The target is a DUF1840 domain-containing protein from Pseudomonadota.

Target sequence: MLVRFDSKVGAFSMFEKDARTMIKLMGHSDTIPGAILGADVEKTLQTFQTSLNEVAKQETQDRSTKSDDEEAEESVSVNRRAYPMLELLKKAAKHTETVMWDFDEKLV

Starting nanobody, numbered sequentially along the chain: EVQLVESGGGLVQAGESLRLSCAASGSISGFFSLGWYRQPPGKQREGVAAIYRSGTKKYAESVKGRFAISKANAKNTVYLQMNSLRPEDTAVYYCKVKLIGSTYWGQGTQVTVSS

All structures and binding outcomes here are computational predictions, and none has been measured.

## Candidate 1

Problem: What does R53K/Y59L, in CDR2, do to the starting design?

Solution: Predicted binding is about the same, so the start remains the working design. Binder Lys53 still touches target Met100, but gives up both the packing and the charge repulsion that Arg53 has with target Lys8. These effects may cancel. Binder position 59 only grazes target Leu107 either way.

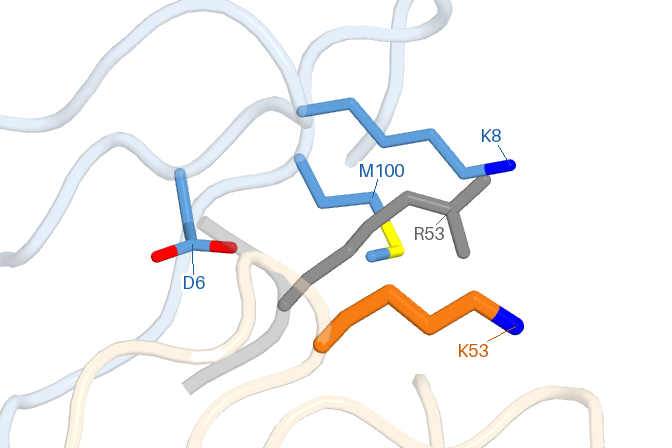
R53K near target Asp6, Lys8 and Met100, with the old side chain gray, the new one orange and target residues blue. Throughout, dashed lines are the polar contacts of just the one model drawn; the text counts only contacts that most of the models share.

## Candidate 2

Problem: How does S33D, in CDR1, fare?

Solution: It is far inferior by the score and is dropped. Binder Ser33 hydrogen-bonds to target Glu105, whereas the aspartate version yields no reliable complex. Placing one carboxylate beside another probably causes repulsion.

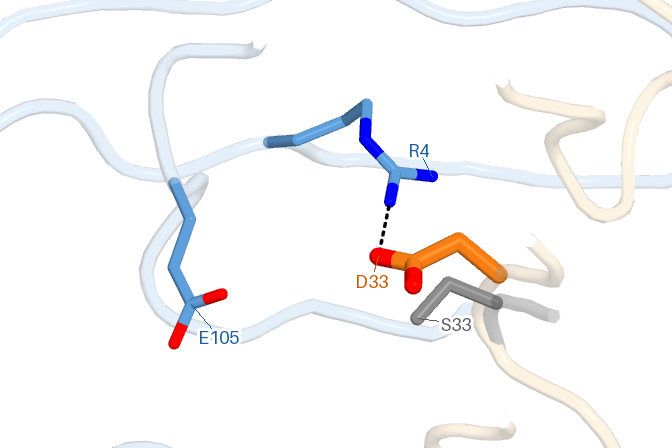
S33D with target Arg4 and Glu105.

## Candidate 3

Problem: What follows from R53Y/K58F in CDR2?

Solution: The pair is predicted to impair binding and is not kept. Binder Tyr53 packs against target Ser7, Lys8 and Met100, and its backbone hydrogen-bonds to Asp6. Binder Phe58 loses the lysine's salt bridge to target Asp104 and makes little contact in return. Either change could be responsible.

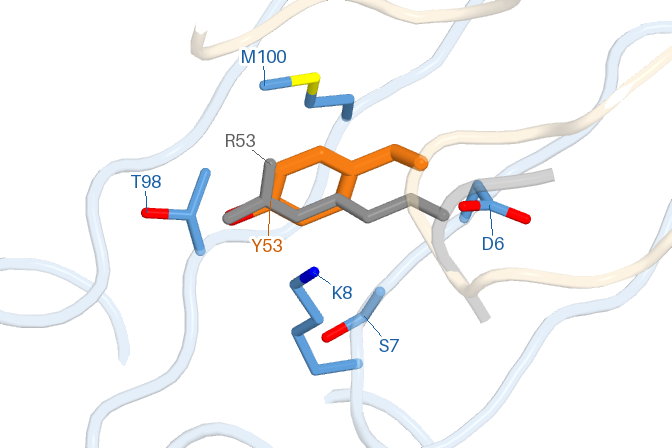
R53Y among target Asp6, Ser7, Lys8 and Met100.

## Candidate 4

Problem: How does G30H/S33T/K96E/K98Q, spanning CDR1 and CDR3, compare?

Solution: Predicted binding is greatly impaired, and the working design stays. No dependable pose emerges. In the working design, binder Lys96 and Lys98 both pair with target Glu105, and Lys98 also with Asp102. Reversing one charge and removing the other plausibly disrupts this acidic site, though no change is isolated.

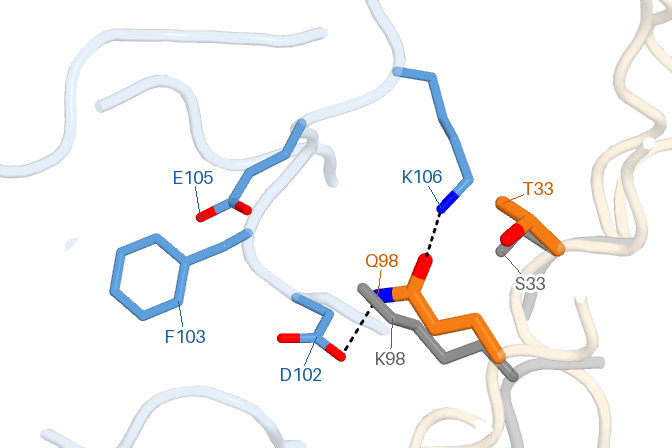
K98Q and S33T near target Asp102, Phe103 and Glu105.

## Candidate 5

Problem: What is the effect of F31W/S33N/Y52F/R53H in CDR1 and CDR2?

Solution: By the score it is far inferior, so it is discarded. Lacking tyrosine's hydroxyl, binder Phe52 loses hydrogen bonds to target Asp104 and the Glu105 backbone, while binder His53 no longer packs against target Met100. Binder Asn33 preserves the bond to target Glu105, and Trp31 stays peripheral. The CDR2 losses are the likelier cause.

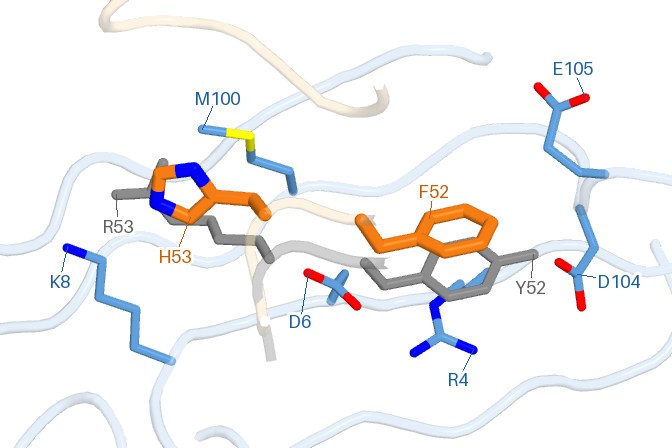
Y52F and R53H with target Arg4, Lys8, Met100, Asp104 and Glu105.

## Candidate 6

Problem: What happens with S54A/I100V, in CDR2 and CDR3?

Solution: The score is essentially level, and neither change is adopted here. Binder Ala54 loses serine's side-chain hydrogen bonds to target Arg4 and Asp6 but keeps its backbone bond to Asp6, suggesting that the hydroxyl is dispensable. Binder Val100 still touches target Met100 and trades Pro33 for Gly34.

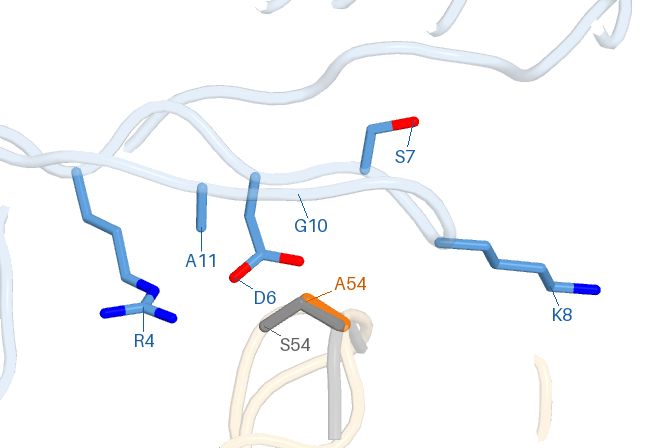
S54A beside target Arg4, Asp6 and Ser7.

## Candidate 7

Problem: How does S33V, in CDR1, affect the design?

Solution: Predicted binding hardly moves, and the working design stands. Binder Val33 packs against target Glu105 without serine's hydrogen bond, and binder Lys98 loses its packing with target Asp102 and its bond to the Phe103 backbone. Since valine is tolerated, aspartate's problem is probably its charge.

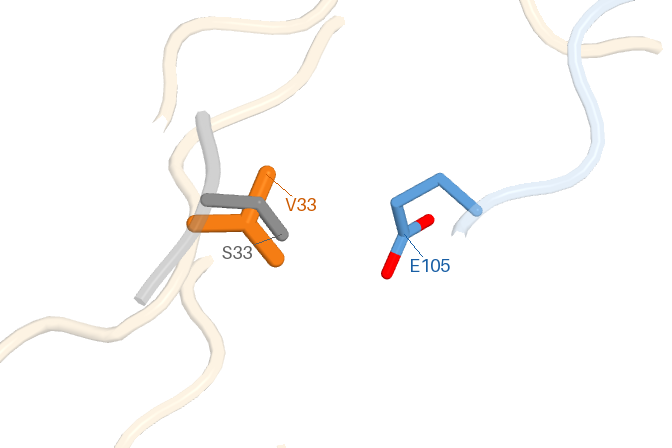
S33V beside target Glu105.

## Candidate 8

Problem: What comes of A50L/T56S/I100V/S102K, across CDR2 and CDR3?

Solution: This candidate is superior by the score and becomes the working design. Binder Leu50 reaches beyond target Glu105 to Leu107, adding a hydrophobic contact. Binder Ser56 keeps the hydrogen bond to target Arg4, and binder Val100 touches target Pro33, Gly34 and Met100. Binder Lys102 has no lasting partner. Elsewhere, binder Lys58 gains a bond to the target's Glu105 backbone, while a few contacts disappear. Leucine is a plausible contributor, but the four changes share the credit.

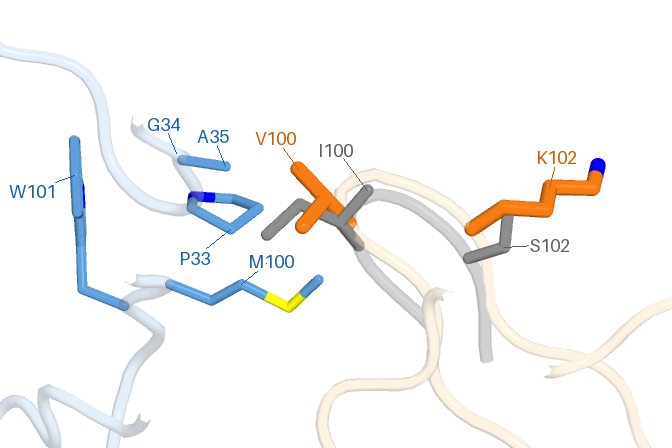
I100V and S102K with target Pro33, Gly34 and Met100.

## Candidate 9

Problem: How does L50A/R53L, in CDR2, perform?

Solution: It is predicted to impair binding severely and is set aside. Binder Ala50 no longer reaches target Leu107. Binder Leu53 retains the packing against target Ser7, Lys8 and Met100, but lacks the backbone bond to Asp6 that Arg53 makes in the working design. Binder Ser56 and Lys58 each lose a hydrogen bond too, and new framework contacts with target Val108 apparently cannot compensate.

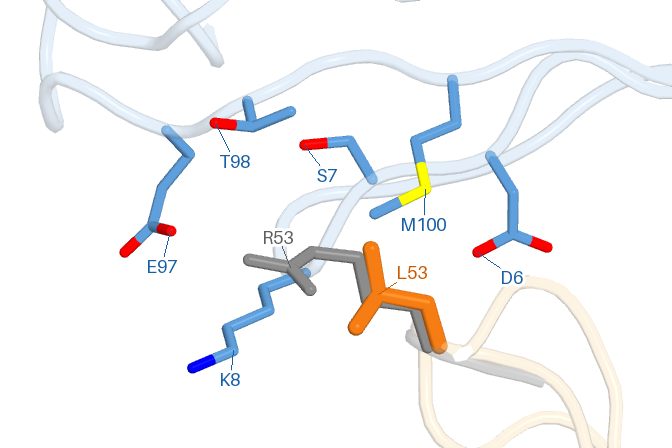
R53L among target Asp6, Ser7, Lys8 and Met100.

## Candidate 10

Problem: What does R53W, in CDR2, do on its own?

Solution: Tryptophan is inferior by the score, so arginine stays. Binder Trp53 avoids repelling target Lys8 and additionally touches Thr98, but its backbone bond to Asp6 is gone. Binder Ser56 loses target Arg4, and binder Val100 loses target Gly34 and Met100. The bulky ring may displace its neighbours.

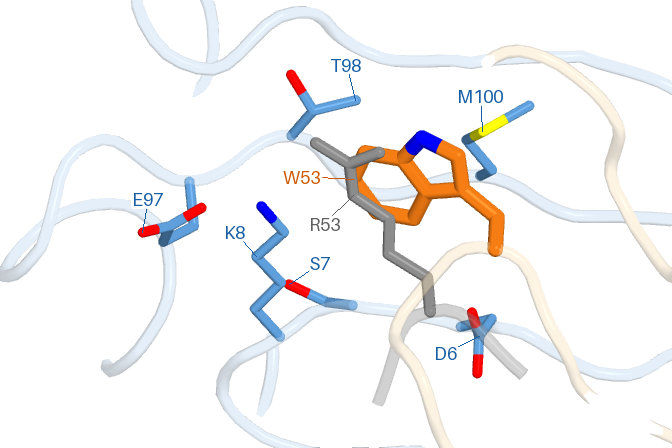
R53W near target Asp6, Lys8, Thr98 and Met100.

## Candidate 11

Problem: Where does L50M/Y52E, in CDR2, leave the design?

Solution: A large impairment of binding is predicted, and the pair is dropped. Binder Glu52 forms a salt bridge with target Arg4 but sits near Asp6 and Asp104, whose repulsion may outweigh it. Binder Met50 misses target Leu107, and binder Tyr37, Ser54 and Ser56 all lose hydrogen bonds.

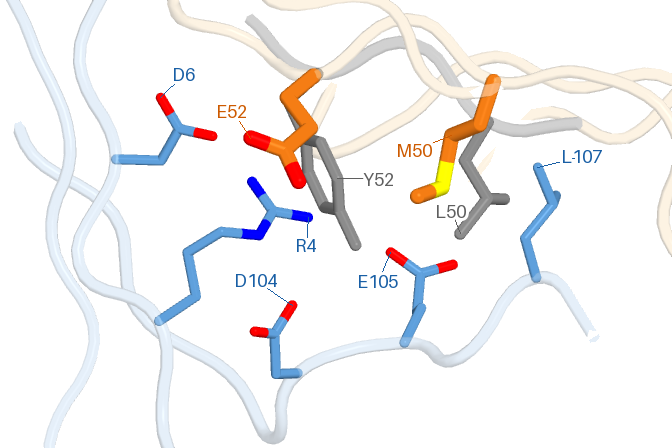
Y52E and L50M with target Arg4, Asp6, Asp104 and Leu107.

## Candidate 12

Problem: What results from S33R/K58N, in CDR1 and CDR2?

Solution: The pair is predicted to improve binding, and both changes enter the working design. Binder Arg33 replaces serine's hydrogen bond to target Glu105 with a salt bridge and also bonds to the Phe103 backbone, a good match for this acidic site. Binder Asn58 gives up lysine's links to target Asp104 and Glu105 but escapes its repulsion from Arg4. The Asp104 salt bridge thus seems expendable, although the two contributions cannot be separated.

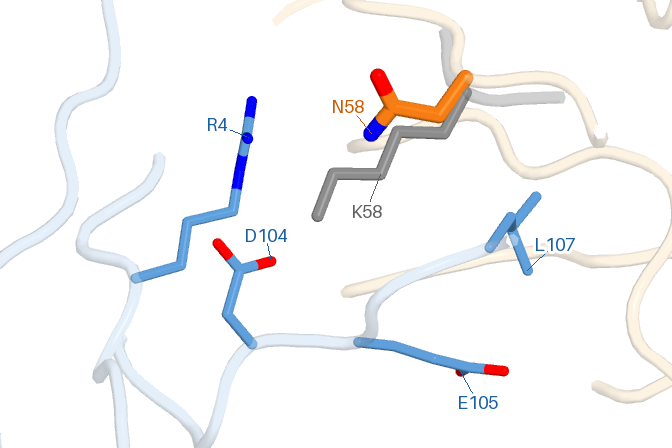
K58N near target Arg4, Asp104, Glu105 and Leu107.

## Candidate 13

Problem: How does Y52K/R53Y/S54N/V100Y, in CDR2 and CDR3, turn out?

Solution: It is far inferior by the score and goes no further. No trustworthy complex is modelled, so any explanation is tentative. The changes replace three binder residues that engage target Asp6, put a positive charge near Arg4, and may crowd the surface at Pro33 and Met100.

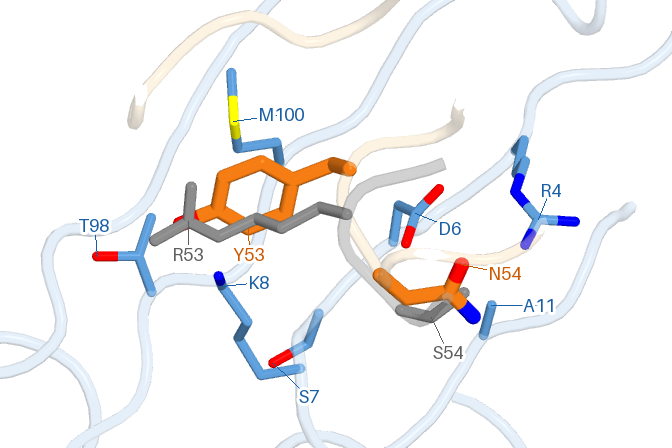
R53Y and S54N with target Arg4, Asp6, Ser7 and Lys8.

## Candidate 14

Problem: What is the effect of R53Q alone, in CDR2?

Solution: Glutamine is superior by the score and joins the working design. Binder Gln53 keeps the backbone bond to target Asp6 and the packing against Lys8 and Met100, without repelling Lys8. Binder Ser54 gains hydrogen bonds to target Arg4 and the Ser7 backbone, though binder Tyr52 loses its bond to target Asp104. Tryptophan is also neutral, so the benefit probably requires a slim, polar side chain as well.

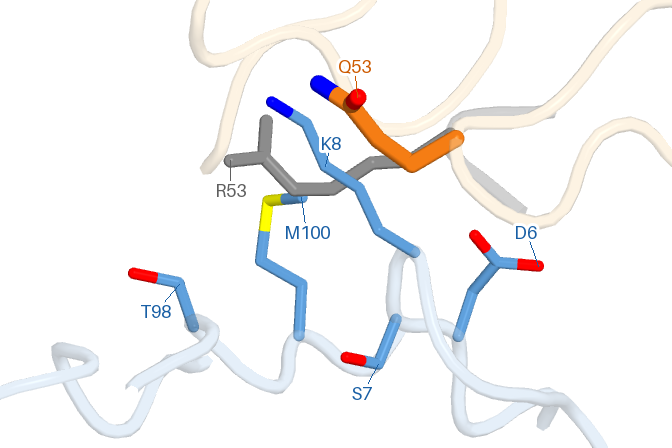
R53Q beside target Asp6, Ser7, Lys8 and Met100.

## Candidate 15

Problem: What does V100I, in CDR3, do?

Solution: Predicted binding is virtually unchanged, and valine is retained. Both binder side chains pack against target Pro33, Gly34 and Met100, so the extra carbon appears to matter little.

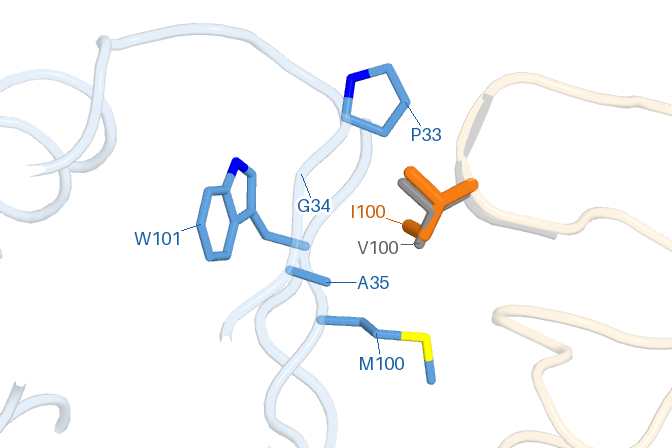
V100I against target Pro33, Gly34 and Met100.

## Candidate 16

Problem: How does F32N/L50Y/Q53R/V100Y, touching all three CDRs, compare?

Solution: It is predicted to impair binding greatly and is not adopted. Binder Phe32 covers target Arg4, Asp6, Met100, Trp101 and Asp102, whereas Asn32 touches only Met100. Binder Arg53 restores the repulsion from target Lys8, and binder Tyr100 loses target Pro33 and Gly34. Binder Tyr50 adds a hydrogen bond to target Glu105, apparently too little to offset these losses.

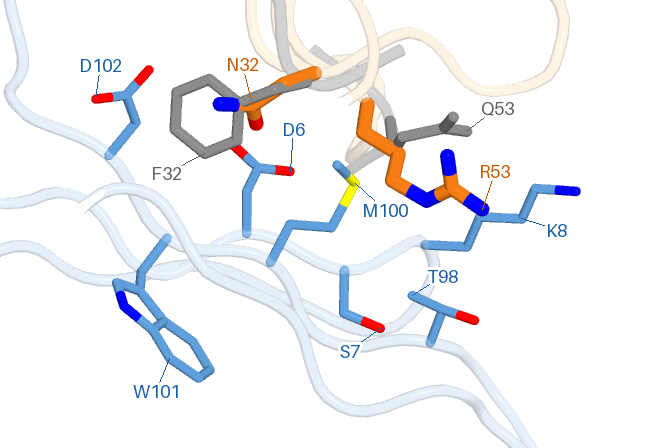
Q53R and F32N with target Asp6, Lys8, Met100, Trp101 and Asp102.

## What the predictions favor

The best design is candidate 14, which carries S33R/A50L/R53Q/T56S/K58N/I100V/S102K. It is far superior to the start by the score, and its interface is modelled with confidence.

Final sequence: EVQLVESGGGLVQAGESLRLSCAASGSISGFFRLGWYRQPPGKQREGVALIYQSGSKNYAESVKGRFAISKANAKNTVYLQMNSLRPEDTAVYYCKVKLVGKTYWGQGTQVTVSS

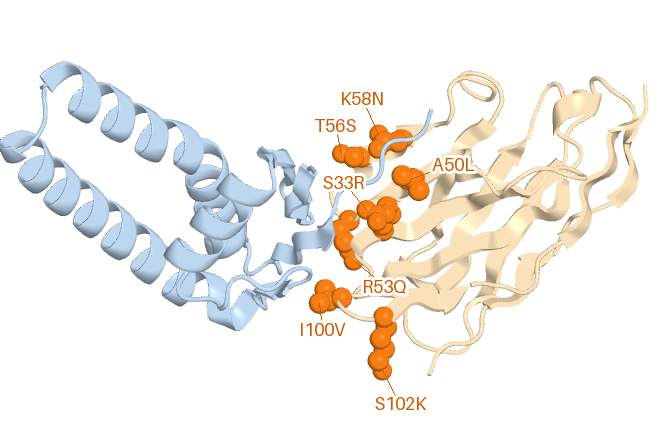
The final complex, with the target pale blue, the binder pale orange and side chains differing from the start as orange spheres.

At the target's acidic Asp102 and Glu105, the predictions favor positive partners, binder Lys98 and Arg33, supported by a hydrogen bond from framework Tyr37. For packing, they favor aromatic Phe32 across the target's strands, Leu50 reaching target Leu107, and valine or isoleucine at binder position 100, against target Pro33, Gly34 and Met100.

Along target Arg4 to Lys8, they favor neutral CDR2 residues: Tyr52 for packing, slim Gln53, and small side chains at 54 and 56, with the backbone at 53 and 54 bonding to target Asp6.

The predictions argue against aspartate at binder position 33 and tryptophan at 53. Less certainly, because these come only in combinations, they also disfavor a charge at 52, tyrosine at 100, loss of the ring at 32, and removal of the lysines at 96 and 98.